A binder at this site had to cover hydrophobic side chains on the target's helices while also accommodating loops rich in charged groups and exposed backbone. Burying the former is generally favorable, but burying the latter is costly unless they find polar partners. The target was a DNA-binding MarR family transcriptional regulator from Sphaerotilaceae.

Target sequence: MLTGPATQDAAPGMAAPALHDVPDVPSTKKSHPHRRGLAEGALADILGYRVVQAQIATHALFMQHVGDPMDLRPVEYTLLQMLRSNTQVTPKQLAQSLVLTAPKLTILLDRLQERGLITRVRSDTDGRSQHVLLTDDGAELAQRGSEQAVLLEMSLQDVLTPGERAILMELLQKVADSRRG

The starting minibinder, 71 residues long: MSEEARELFEEFEEEVDERLEEKGSLSAEDFDELEERAAERLEERFGEDSPEALEVLFEFMQIMVTKAWEY

Predicted starting complex, target first:
């Protein structure tokens, strides 16, 4: 059973992945590729290692297109989008969805509130619970952020074909779902 | 992880925390710089082809991502 057509590099003219054209490696000087000084070795076969490397890359793209221009960290942007898409959102729901401890969420909410992007209101039915709401400024920033996120996704089209992207999304979801056993 | 590796890992974590406090986030350049410095320290301490050094570096990369998310 062939482990797959070898290479399948019948694609003419180097039309295979654009991933090969990475400009961050100087062609004449390899002072520290290395990565080679710590060769990947057995890590090359570890899916989690590849996921971490990919996440570092997507984090950088986020900061370039959304984070730096709007002074938003990835978790802040995600929080604002959750508020945009949901009603009656509690801090507990946010902490669970963002995978944050309660103290870290509180710090995050305090920062966003200081910027005038969210407000917290007490629940009428339970005086001990709060709902987190977008302000008008928060809603505007979240909208602008989603528009910039389109540009981020377009930049990934220079790295992945639409088919490759669809398959990757499916496989990542499959792996993520496996923790439910 | 050996005690020696654990001490280095703690130093790497502190560097990430300091960078986050200073800048509020990690850029692509920050990730590359922090990873490269950690790799250099690990090579100095354990040699170029140490399996333990590779393991520590991988764990450090995971921590950088987690801290950048949580910060």

Every structure and every effect on binding described here came from computation, not experiment.

In the starting model, the binder's third helix laid L54, F58, M61 and V65 along target L38, L43, Y49, V52 and I56. Near its end, binder W69 rested against target P74, V75, T78 and L98, and binder E70 formed a salt bridge with target K104. The second helix offered D32 and E35 to target R35.

The first candidate combined F31M, E36V and E48P, and was predicted to bind more strongly than the start. In the binder's second helix, M31 kept target H59 but gave up I56, while V36 found a new contact with target R36. In the following loop, P48 made a backbone hydrogen bond with target A39, perhaps helped by proline's rigidity. The pose also shifted, and no single replacement could take the credit. All three entered the working design.

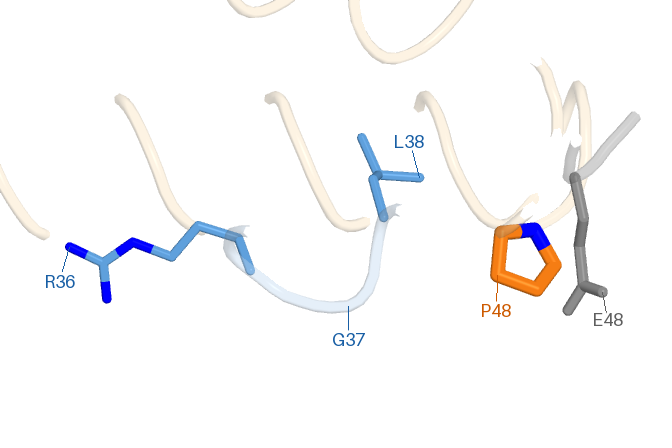
Binder E48P beside target R36, G37 and L38, with the old side chain gray, the new one orange and target residues blue. Here and below, any dashes link polar atoms that lie close in one sampled model; the description keeps to bonds found in a majority of the models.

With D49L and A53V, predicted engagement of the target waned sharply. Binder D49, in the loop, had only grazed target H34 and A39, while A53, in the third helix, had rested on target L38. The candidate could not be placed reliably, so its contacts were unknown. Branched valine may have crowded target L38, though the loop replacement could also have been responsible. Neither was kept.

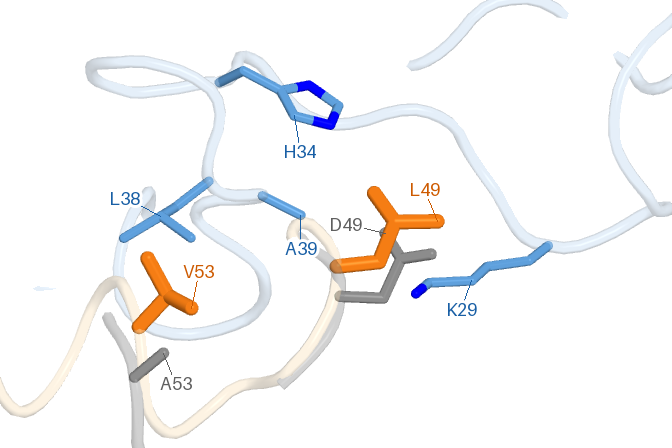
Binder D49L and A53V, laid onto the earlier design's pose, near target K29, H34, L38 and A39.

Carrying A39S and F58L, the binder was expected to attach less firmly. In the second helix, S39 lost alanine's contact with target R36. In the third, L58 retained target Y49 and V52 but no longer reached L43 or G48. The pose moved, and binder E35 and V36 also let go of target R36. These combined losses plausibly explained the setback, and the working design stayed as it was.

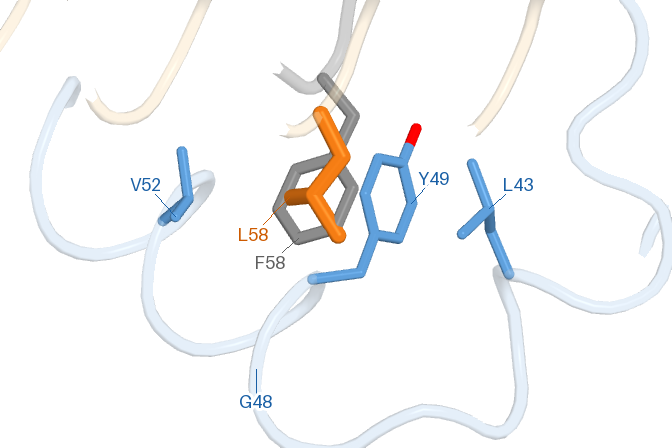
Binder F58L with target L43, G48, Y49 and V52.

The candidate with M31F, E43A and P48E showed predicted binding on par with the working design. Restored binder F31 regained target I56, while A43, in the second helix, barely reached target L38, where glutamate had packed. Binder E48 kept the backbone hydrogen bond to target A39, so that bond did not require proline. Opposing effects could have cancelled, and the set was not adopted.

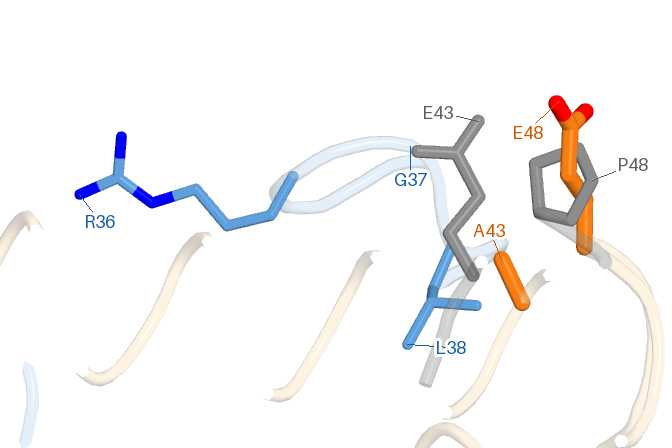
Binder P48E and E43A near target R36, G37 and L38.

Modelled engagement persisted essentially unchanged with E43R, L54F and E70K. Binder R43 hydrogen-bonded to the backbone of target R36, and the larger F54 added target R35, A39 and Y49 to leucine's contacts. However, binder K70 put a positive charge near target K104 and forfeited the salt bridge, and in the shifted pose binder W69 lost target L98. Gains at one end seemingly offset losses at the other, and nothing was carried forward.

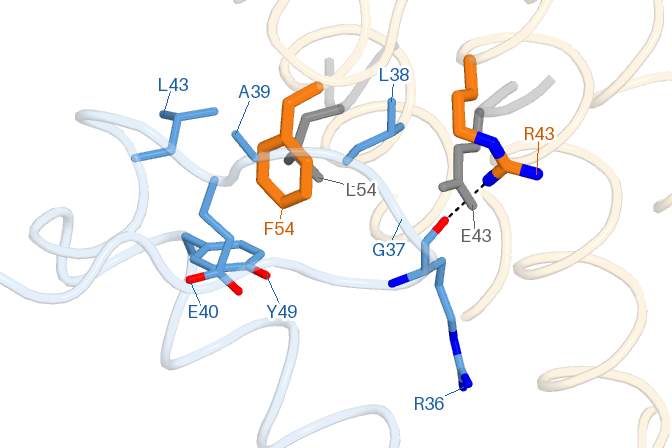
Binder L54F and E43R with target R36, L38, E40, L43 and Y49.

With L26W, A53F and E70N, the binder was predicted to attach far less firmly. Previously, binder L26 had hydrogen-bonded through its loop backbone to target H59, A53 had touched target L38, and E70 had paired with target K104. No trustworthy pose emerged, and the candidate was dropped. Enlarging binder position 53 had again accompanied a collapse, which suggested limited room there without proving it.

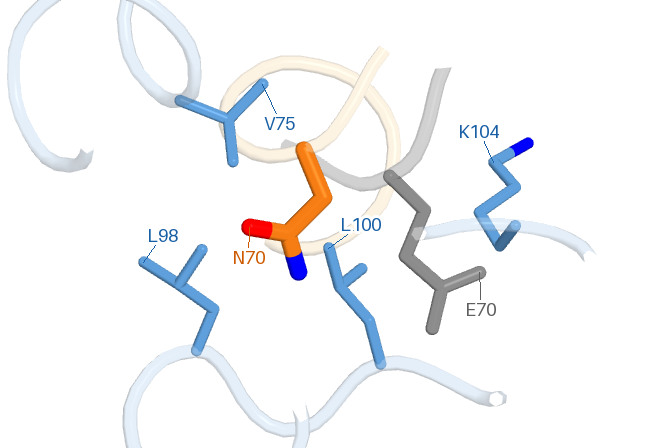
Binder E70N with target V75, L98, L100 and K104.

The F58A, M61K and V65T candidate was expected to bind much more weakly than the working design. The original third-helix residues had covered a largely nonpolar stretch including target L43, Y49, V52 and I56. No dependable model of the new complex was obtained, but removing a ring and introducing a charge and a hydroxyl probably spoiled that hydrophobic match. All three were discarded.

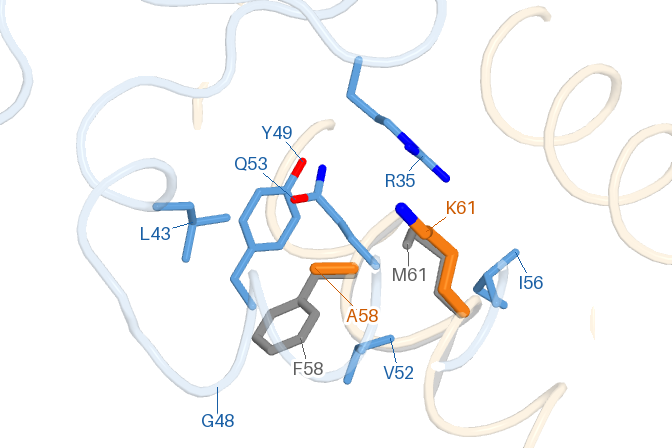
Binder F58A and M61K, laid onto the earlier design's pose, with target L43, Y49, V52, Q53 and I56.

With E43A alone, computed engagement intensified. Binder glutamate had packed against target L38, whereas alanine only brushed it, so added contact did not explain the gain. Alanine may have avoided the cost of holding a carboxylate against leucine. The result also hinted that the accompanying reversions had masked this benefit earlier. E43A joined the working design.

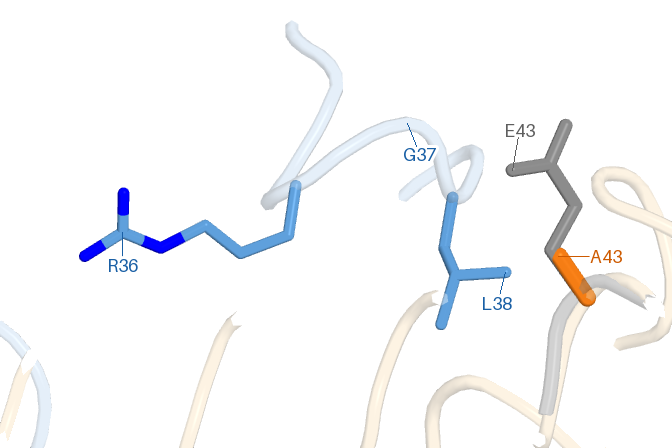
Binder E43A beside target R36, G37 and L38.

Bearing P48D, W69F and E70R, the binder was expected to hold the target less firmly. Binder D48 preserved the backbone bond to target A39. F69, however, kept only target P74, losing V75, T78 and L98, including a hydrogen bond to the L98 backbone that a phenyl ring cannot donate. Binder R70 scarcely touched target L100, where glutamate had packed, and brought like charge near K104. The loosened helix end was the likely cause, and the candidate was set aside.

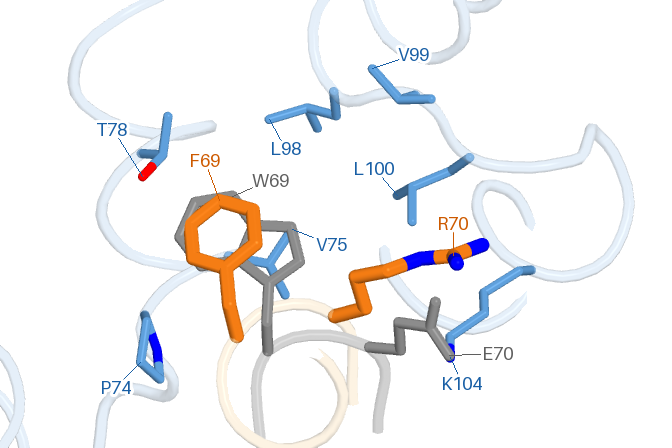
Binder W69F and E70R with target P74, V75, T78, L98, L100 and K104.

The A39S, L54Q and W69F candidate showed stronger predicted binding than the working design. Binder S39 hydrogen-bonded to target H34 and the L38 backbone, while Q54 bonded to the backbone of target A39 and still touched L43. Binder F69 lost target L98 but held P74, V75 and T78, adding a backbone bond with V75. As the pose shifted, the second helix traded salt bridges to target R35 and R36 for contacts with H34. Polar partners apparently suited this loop. All three replacements were kept, although two had appeared in unsuccessful combinations.

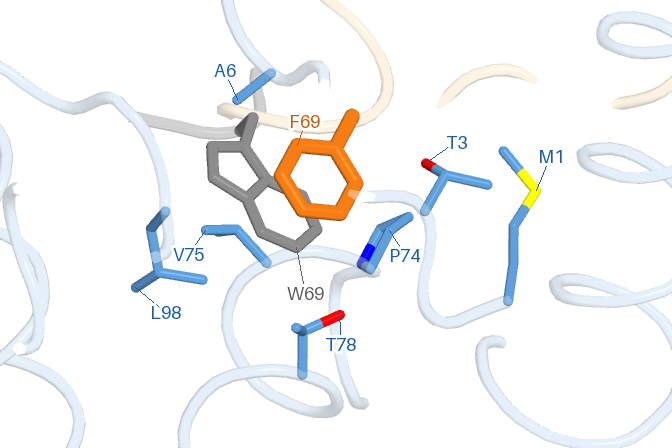
Binder W69F with target P74, V75, T78 and L98.

Predicted engagement waned with P48M, E55L and F58I. Binder M48 kept its backbone bond and added target G37, while L55, in the third helix, remained at the fringe of the interface. Binder I58 exchanged target G48 and V52 for I46, and F69 slipped off target T78. Isoleucine's branching near the backbone may have suited the helix poorly, but its effect was not isolated. The working design was retained.

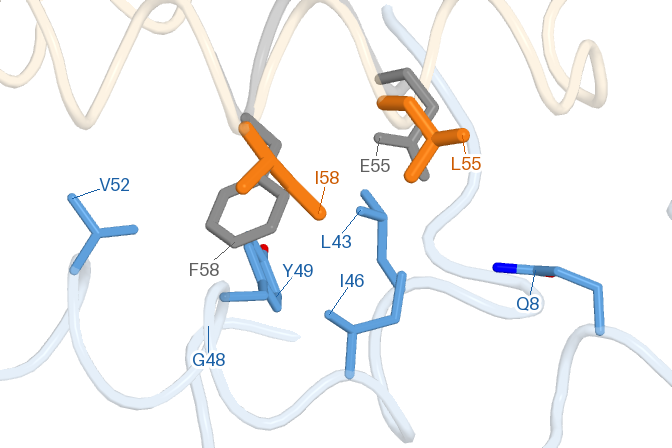
Binder F58I and E55L with target L43, I46, G48, Y49 and V52.

Carrying A53G and F58L, the binder was predicted to attach more firmly. Binder G53 drew back from target L38, and L58 met target L43, I46 and Y49, just as isoleucine had, so contacts alone did not explain the improvement. Since F58L had earlier been part of a weaker candidate, its value perhaps depended on the shifted pose or on room freed by glycine. Both replacements entered the working design.

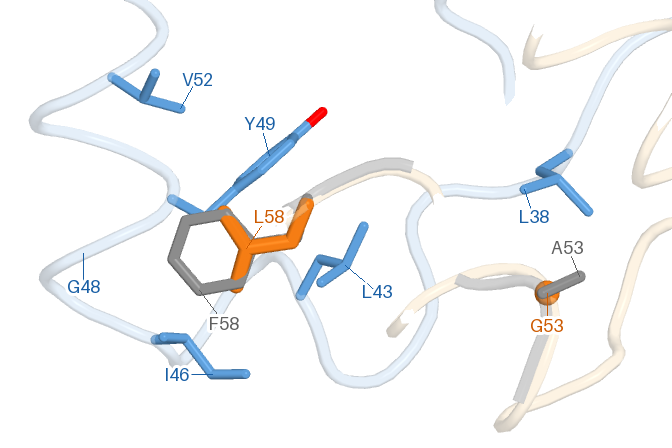
Binder F58L and A53G with target L38, L43, I46, Y49 and V52.

The F9L candidate was expected to bind about as well as the working design. This position lay in the binder's first helix, and neither side chain made lasting contact with the target. An exchange of hydrophobic residues away from the interface presumably had little to alter, and it was not kept.

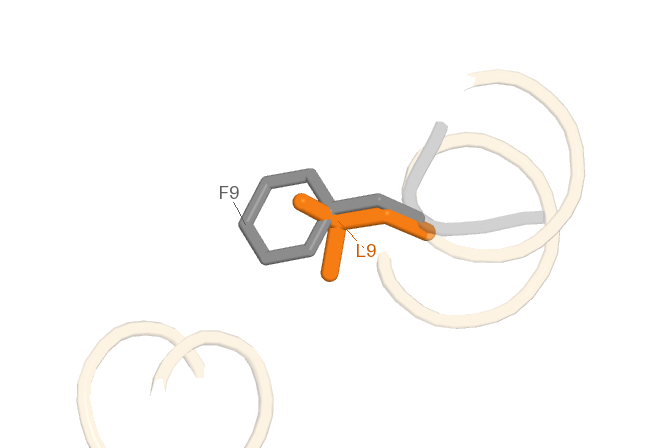
Binder F9L, with no target residue close enough to be drawn.

With A28L and E40D, both in the second helix, computed engagement stayed much the same. Binder L28 settled against target A60, which alanine had hardly reached. The shorter D40 exchanged packing on target R36 for a hydrogen bond to the G37 backbone. The new contacts brought no evident net benefit, and neither replacement was adopted.

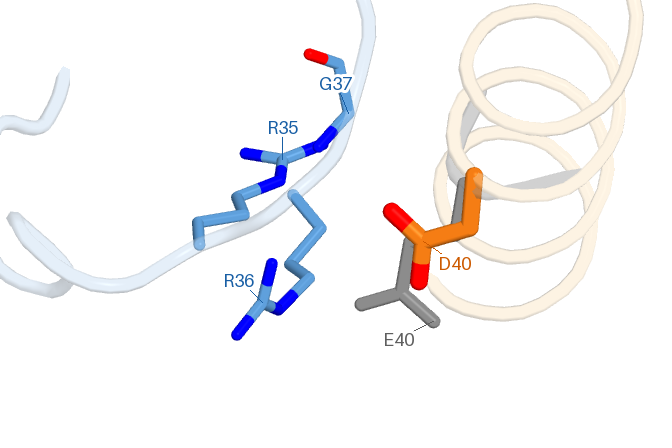
Binder E40D near target R35, R36 and G37.

Given A28L and V36E, the binder was predicted to attach with roughly equal firmness. Binder L28 touched target V25 and A60, while E36 lost valine's contact with target H34. Either the changes balanced or neither mattered much, and the working design stood.

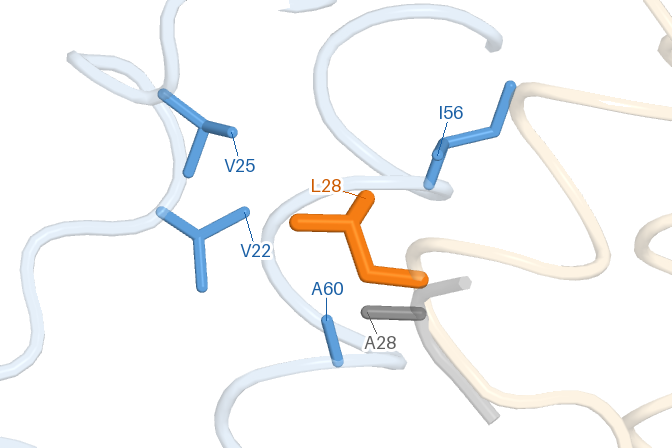
Binder A28L with target V22, V25, I56 and A60.

The best design overall was therefore the one completed by A53G and F58L, which also carried F31M, E36V, A39S, E43A, E48P, L54Q and W69F. Its interface was modelled with confidence, and its predicted binding was far stronger than the start's.

Final sequence: MSEEARELFEEFEEEVDERLEEKGSLSAEDMDELEVRASERLAERFGPDSPEGQEVLLEFMQIMVTKAFEY

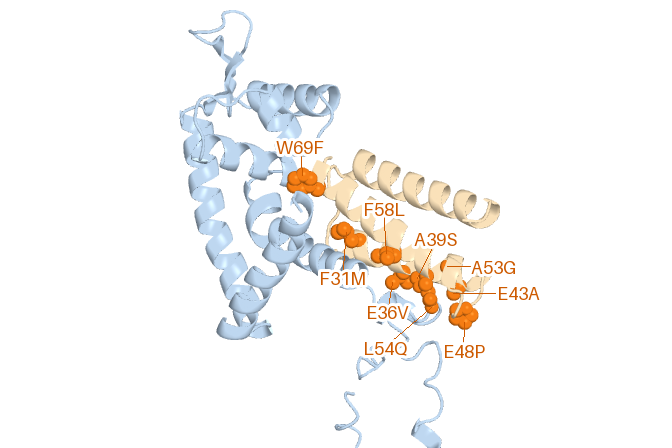
The whole final complex, with the target pale blue, the binder pale orange and side chains that differ from the start shown as orange spheres.

The predictions favored a hydrophobic third-helix face, with binder L58, M61 and V65 covering target L43, I46, Y49, V52 and I56. Beside the target loop from H34 to A39, they favored alanine over glutamate at binder position 43, the only gain traced to a single replacement. In combination, they also favored a very small residue at binder position 53 and neutral hydrogen-bonding side chains at 39 and 54, while position 48 bonded through its backbone with various side chains. At the far end, the best design placed an aromatic residue at 69 against target P74 and V75, glutamate at 70 opposite target K104, and the Y71 backbone against target R73 and R111. The features to avoid, judged from combined replacements, were bulk at binder position 53, a trimmed or polar face at 58, 61 and 65, and uncompensated loss of the negative charge at 70.